The target was a DUF3368 domain-containing protein from Cyanophyceae, possibly just one domain of it: MIVVSDTSPINYLLLIGQIDLLPQLFQQIIIPDVVRDEMLDSLAPPALRQWIVNPPSWLAVRAVSVTDATLNSLDPGEQAAITLAQTLPADLLIIDERLGRNVASDRGIPIIGTLGILDDAASQGLIELADAITRLQKTNFRVSRRIIQKLLEDREKF

The starting design was a 64-residue minibinder: DIVERIVKKVKESEDDSDDQLEYIFREIKEEEMSKEEIIELAKKLAIKGDYFNFYLRLKKYANQ

Here is the predicted structure of the unmutated complex.
Amino acid sequence: MIVVSDTSPINYLLLIGQIDLLPQLFQQIIIPDVVRDEMLDSLAPPALRQWIVNPPSWLAVRAVSVTDATLNSLDPGEQAAITLAQTLPADLLIIDERLGRNVASDRGIPIIGTLGILDDAASQGLIELADAITRLQKTNFRVSRRIIQKLLEDREKF
Amino acid sequence: DIVERIVKKVKESEDDSDDQLEYIFREIKEEEMSKEEIIELAKKLAIKGDYFNFYLRLKKYANQ
């Protein structure tokens, strides 16, 4: 399984102490060189910078040349992640931002976001979904309350 | 100050991140903000690592 990720999902999984879900679910994650460079930015959260300086063995970095002008509305990390996902091709793209997700989906790239990763991990018994969502809500991560409510309701099987 | 107004509104908002970004870009266009103002906005949003995803998006926009 070939999985490409954007910056945002890695950032939030680190912030809530759940970055190890990625190798547990996917074994290896590939990021574009542009995405690695975003994590090295002087204004990046310290945990993210510290993590990417000594990357885990399951994280791979690939150089990506973005030549597709139709991606120009997206930030550089998203442009590179979508380009890489099309080129490999990837089986899955981990991406949170609405415009980037819509563009990837329209191109037939399978996508998942941070909430989807937590839901999948919870379905496999790796985490408690309500606890993970609570930790995520203490960050500046913002997503529709309707999506959160539906995920939690689907697990209230009693 | 346009930048301080936007930062305050964003930090006080409970809107989801996509709606907050839409608000920011609307203000940039309506106020005809300069490149320097947009970069200042991005940096102020990123203080203490807050809103890093907005910083990345605004930085790219300002450098087009």

The site on the target combined helices and loops. It included an acidic stretch at Glu38 and Asp41, nonpolar Leu43 to Pro45, the run from Asn72 to Gln79, the charged pair Glu97 and Arg98, and the segment from Asn140 to Arg145.

Every structure and outcome here was computed, with binding judged from a predicted interface and never measured. The starting sequence, our first working design, could not be placed on the target with confidence.

Round one changed the binder's Tyr55 to Lys, in helix 4, and it ranked worse. An aromatic ring gave way to a flexible, charged chain, but neither version had a reliable pose to explain the result.

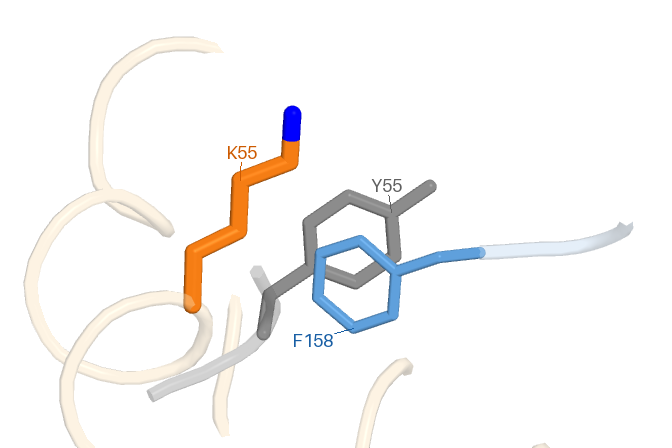
Tyr55 to Lys with target Phe158, the old binder laid onto the new pose; close-ups show the old side chain in gray, the new in orange and target residues in blue. Only one of the repeated predictions is pictured each time, with dashes for its possible hydrogen bonds; the description keeps to bonds found in a majority of the models.

In the same helix, Arg57 to Met was computed to be unfavorable. It removed a positive charge, and the binder's placement stayed uncertain.

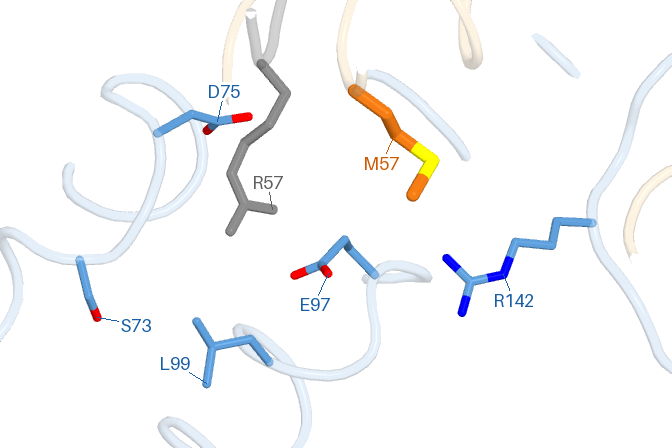
Arg57 to Met, with target Asp75, Glu97 and Arg142.

With Tyr51 to Arg, in the loop before helix 4, predicted affinity fell. Again there were no trustworthy contacts to compare.

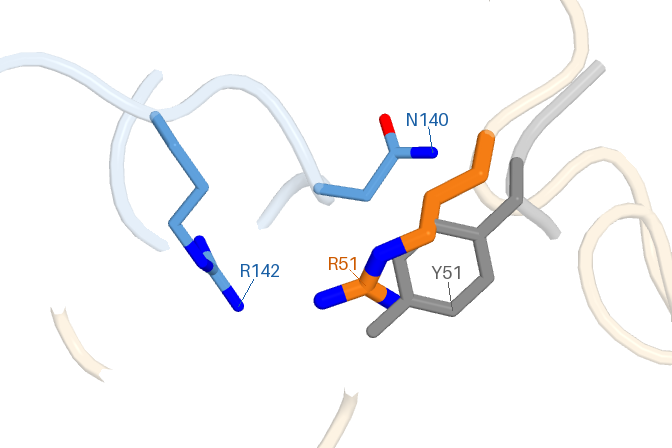
Tyr51 to Arg, with target Asn140 and Arg142.

Round four tried Leu56 to Glu, which ranked worse. This put an acid at a hydrophobic position of helix 4, and the pose remained unresolved.

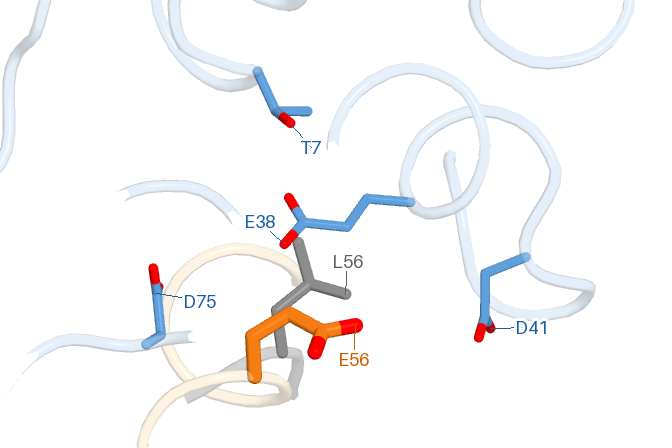
Leu56 to Glu, with target Glu38, Asp41 and Asp75.

Predicted affinity decreased with Phe52 to Lys, also in helix 4. The mutation traded a large nonpolar surface for a charge, with no dependable pose on either side.

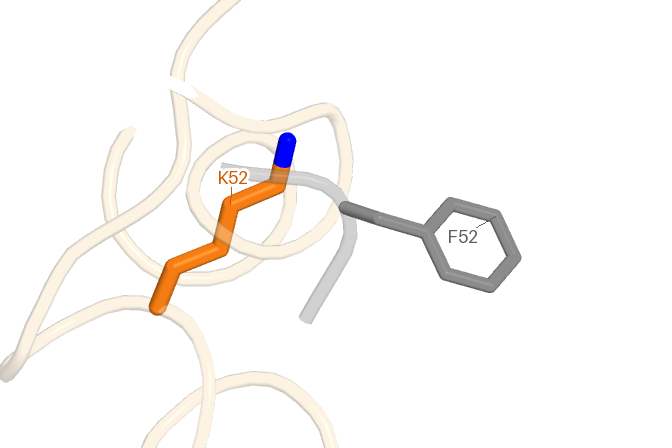
Phe52 to Lys, with the old binder laid onto the new pose and no target residue close enough to draw.

Leu56 to Lys was computed to be unfavorable, and its placement was uncertain too. Both charges had now done worse than leucine, perhaps because the position needed a nonpolar side chain.

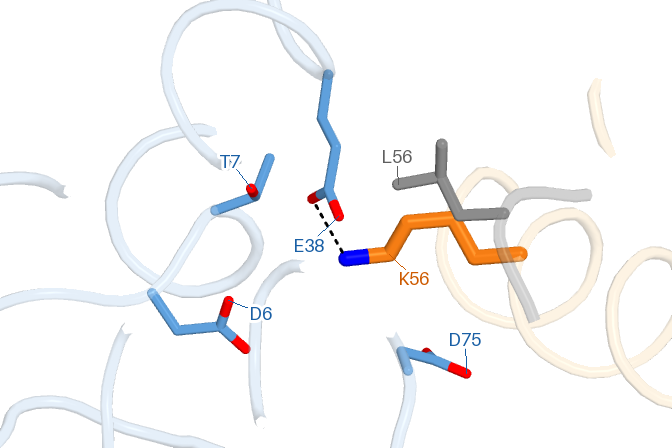
Leu56 to Lys, with target Asp6, Glu38 and Asp75.

In helix 3, the binder's Lys43 to Arg ranked worse. The charge was conserved, and the unsettled models offered no reason for the loss.

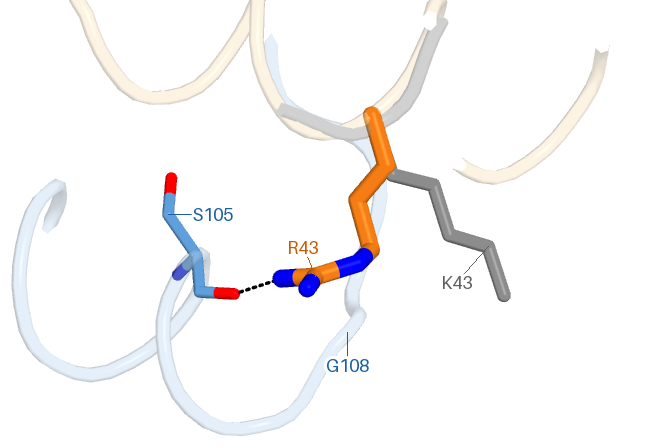
Lys43 to Arg, the old binder laid onto the new pose, with target Ser105 and Gly108.

Lys60 to Met, late in helix 4, left predicted affinity about the same. Removing this charge brought no clear binding mode, and the starting sequence remained the working design.

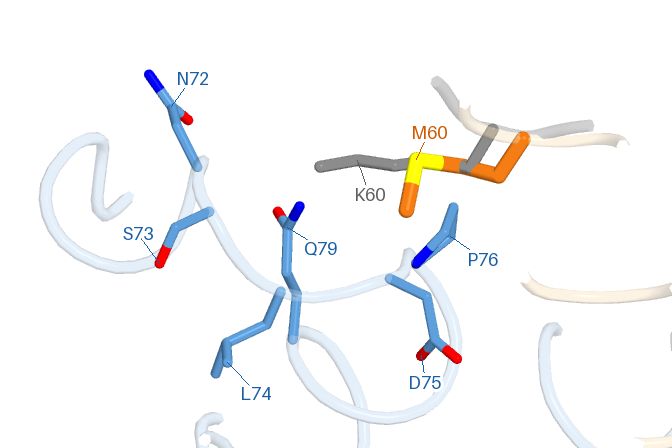
Lys60 to Met, with target Asn72, Leu74, Asp75 and Pro76.

Round nine made Tyr51 to Leu, and predicted affinity fell. Neither a charged nor an aliphatic chain had matched tyrosine, which hinted that its ring mattered, though no firm pose could confirm it.

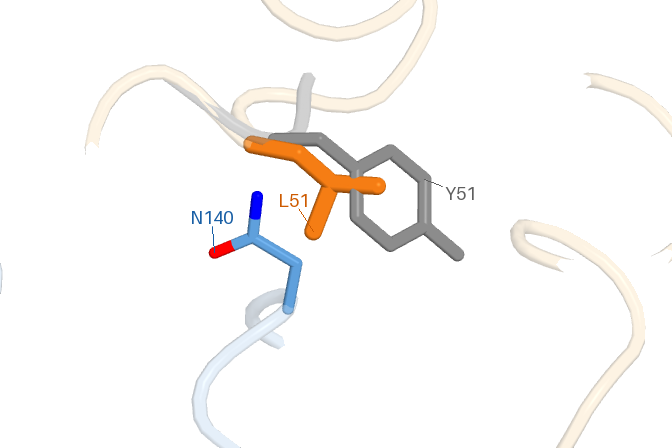
Tyr51 to Leu, with target Asn140.

With Ser17 to Asn, in helix 2, predicted affinity rose sharply. A confident pose appeared, in which the binder's Asn17 hydrogen-bonded to the backbone of target Asn140 and Arg142 and lay against Phe141 and Arg142. Its own backbone also bonded to that of Arg142.

An asparagine amide reaches farther than a serine hydroxyl and can both donate and accept hydrogen bonds. That suits the exposed backbone of a loop, and it plausibly anchored the whole binder. This became the working design.

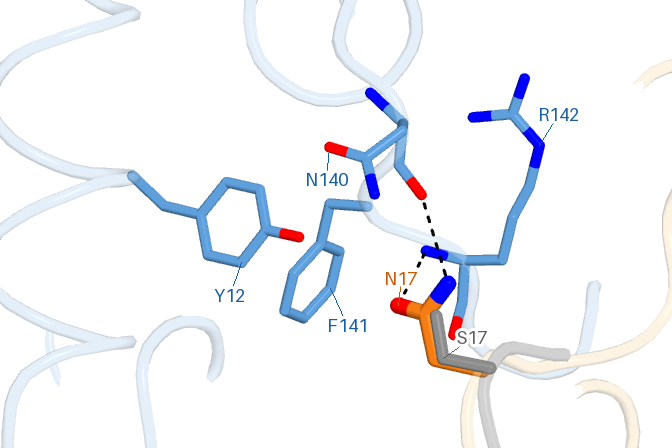
Ser17 to Asn, with target Tyr12, Asn140, Phe141 and Arg142.

On that background, Phe52 to Arg ranked far worse. The phenylalanine had nestled among target Leu43, Ala44, Pro45 and Leu48, also touching Glu38 and Asp41. With arginine, the pose became unreliable again. Nearby acids might have seemed to invite a positive charge, but both arginine and the earlier lysine lost ground, suggesting that this pocket depended on nonpolar packing.

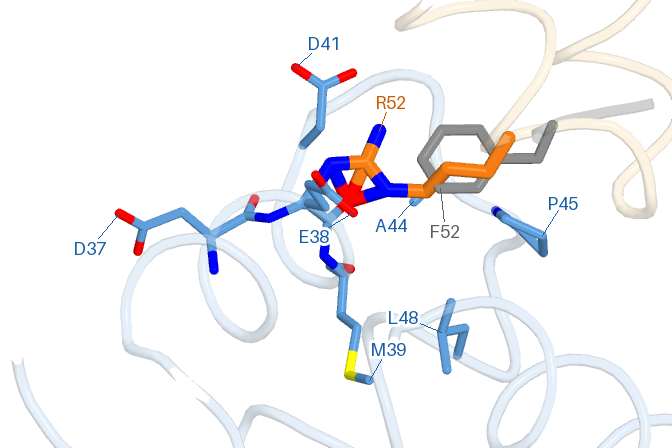
Phe52 to Arg, with target Glu38, Asp41, Ala44, Pro45 and Leu48.

Round twelve brought Lys60 to His, and predicted affinity increased greatly. Lysine had hydrogen-bonded to the backbone of target Asn72 and rested against Leu74, Asp75 and Pro76. Histidine kept the Asn72 bond and the packing with Asp75 and Pro76, and it now bonded to the Leu74 backbone. The binder's Gln64 also gained hydrogen bonds to Asn72.

A compact, rigid ring with polar nitrogens probably fitted this backbone better than a flexible chain. Methionine offered no such polar groups, although it had been tested before there was a firm pose. His60 joined Asn17 in the working design.

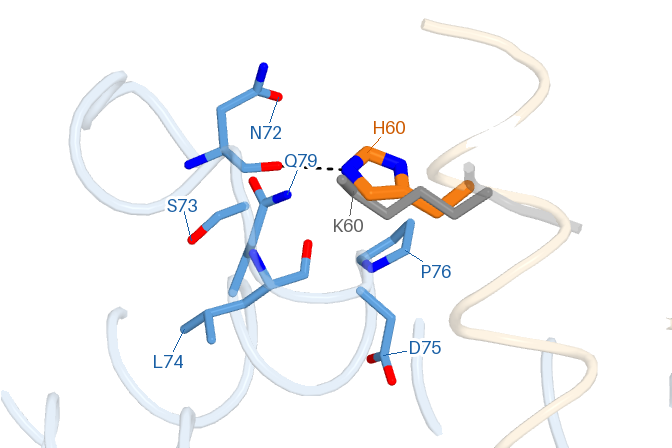
Lys60 to His, with target Asn72, Leu74, Asp75, Pro76 and Gln79.

Next came Leu56 to Phe, computed to be unfavorable. Leucine had leaned on target Glu38, and the ring reached Asp41 and Asp75 as well. Elsewhere, however, the binder's Phe52 lost touch with target Thr7, and its Lys59 lost a salt bridge to Asp41. The extra bulk may have displaced its neighbors, at a greater cost than the new contacts repaid.

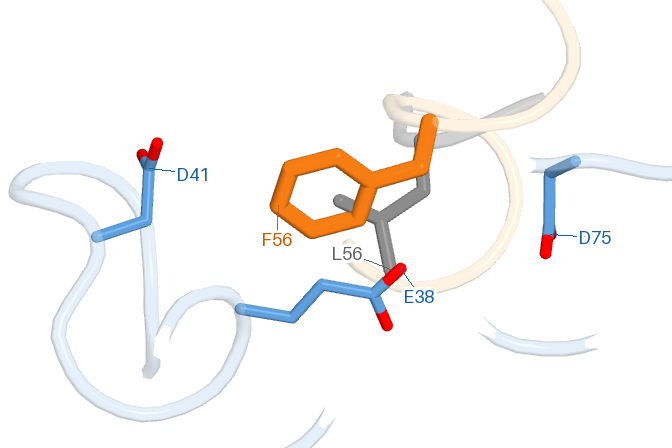
Leu56 to Phe, with target Glu38, Asp41 and Asp75.

For Leu56 to Thr, predicted affinity fell steeply. Threonine still touched target Glu38 and added a hydrogen bond to Asp75. But the Phe52 contact with target Thr7 vanished, as did a bond from the binder's Gln64 to Asn72. Threonine is smaller than leucine and less suited to a helix. Taken with glutamate, lysine and phenylalanine, it suggested that a medium-sized aliphatic chain seated helix 4 best.

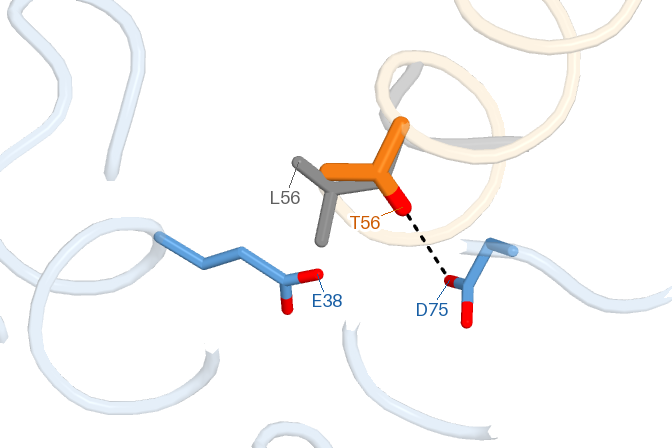
Leu56 to Thr, with target Glu38 and Asp75.

Asp50 to Gly, in the loop between helices 3 and 4, ranked better. The aspartate had only grazed target Asn140, whereas glycine hydrogen-bonded to it through the binder's backbone. Glycine allows backbone angles that other residues find costly, which may have let the turn approach more closely. Gly50 was carried into the working design.

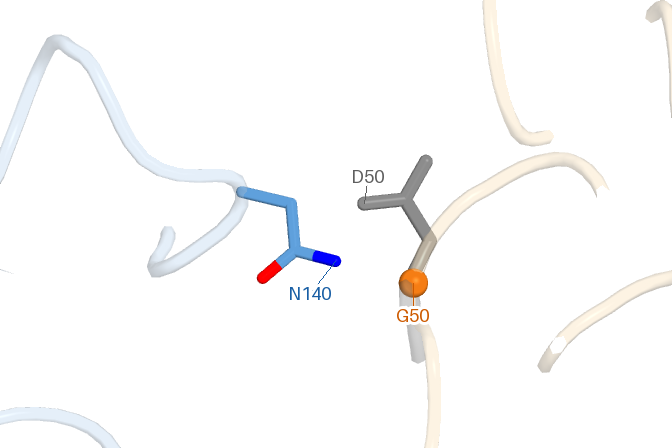
Asp50 to Gly, with target Asn140.

In the loop before helix 2, Asp16 to Ala left predicted affinity essentially unchanged. A salt bridge to target Arg98 disappeared, packing against Val143 persisted, and the binder's Ala46 picked up a contact with target Leu43. Other binder acids around Arg98 may have made that bridge dispensable. The working design kept Asp16.

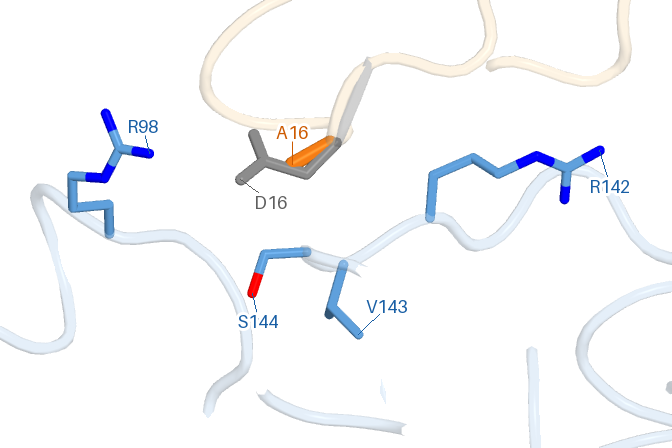
Asp16 to Ala, with target Arg98, Arg142, Val143 and Ser144.

Lys9 to Glu, in helix 1, ranked about the same and was not adopted. Neither residue made lasting contact with the target, which probably explained why reversing the charge mattered so little.

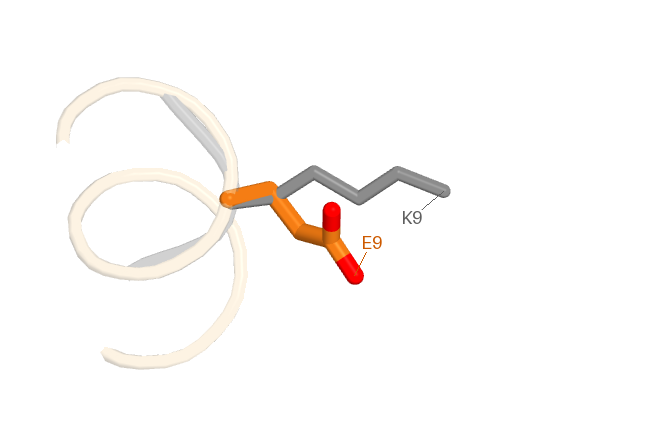
Lys9 to Glu, with no target residue close enough to draw.

Predicted affinity held level with Lys11 to Leu, which was also left behind. This helix 1 position stayed away from the target in both versions. The binder's Tyr55 lost a hydrogen bond to target Asp41, with no evident cost.

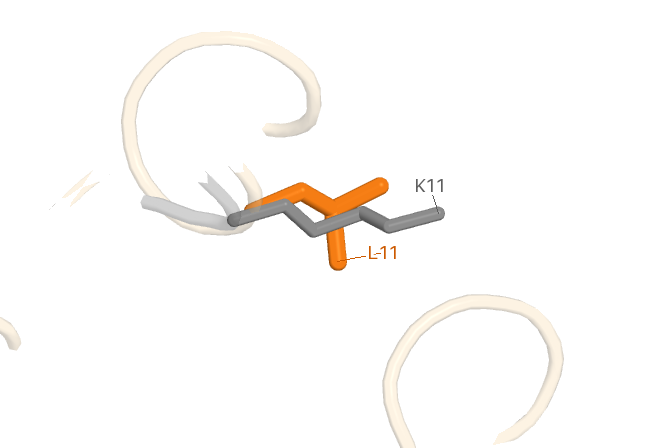
Lys11 to Leu, with no target residue close enough to draw.

Round nineteen, Asp15 to Glu, was computed to be neutral. Both acids merely brushed target Arg142 from the loop before helix 2, so the extra length gained nothing and the working design stood.

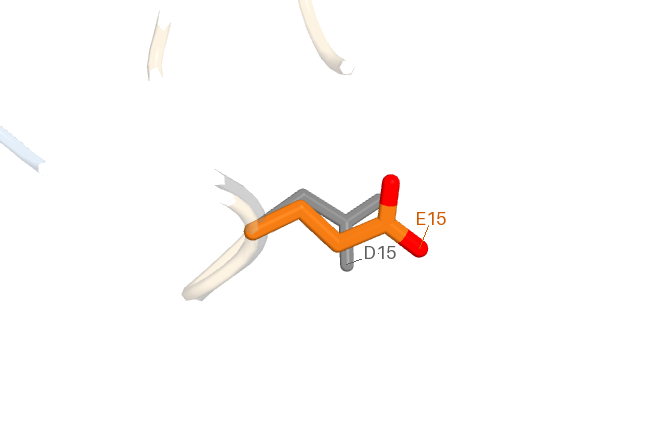
Asp15 to Glu, with no target residue close enough to draw.

The best design overall carried Ser17 to Asn, Lys60 to His and Asp50 to Gly. It ranked far better than the start and had a confidently predicted interface.

Its sequence was: DIVERIVKKVKESEDDNDDQLEYIFREIKEEEMSKEEIIELAKKLAIKGGYFNFYLRLKHYANQ

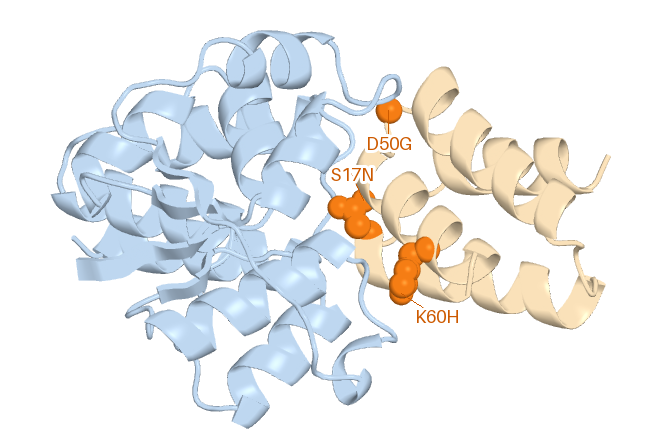
The final complex, with the target in pale blue, the binder in pale orange and the side chains that differ from the start as orange spheres.

So what did this target want? The predictions favored compact polar side chains that could meet its exposed backbone: asparagine at binder position 17 for target Asn140 to Arg142, and histidine at 60 for Asn72 and Leu74. They also favored glycine at 50, where the binder's own backbone met Asn140. On the nonpolar side, they preferred phenylalanine at 52 against target Leu43 to Pro45, and leucine at 56 beside Glu38.

Salt bridges completed the modelled interface. The binder's Asp16, Asp18, Asp19 and Glu22 surrounded target Arg98, and its Glu14 paired with Arg145. Its Arg57 met Glu78 and Glu97, while its Lys59 met Asp41. Most of these were never tested alone, and the Asp16 bridge appeared expendable. The binder's Lys43, Tyr51, Tyr55 and Arg57 looked worth keeping, though their replacements were tried only before a reliable pose existed.

The predictions argued against a positive charge at binder position 52, and against charged, bulkier or small polar residues at 56, even when these added contacts of their own. The mutations tried at 9, 11 and 15, away from the interface or at its edge, made little difference.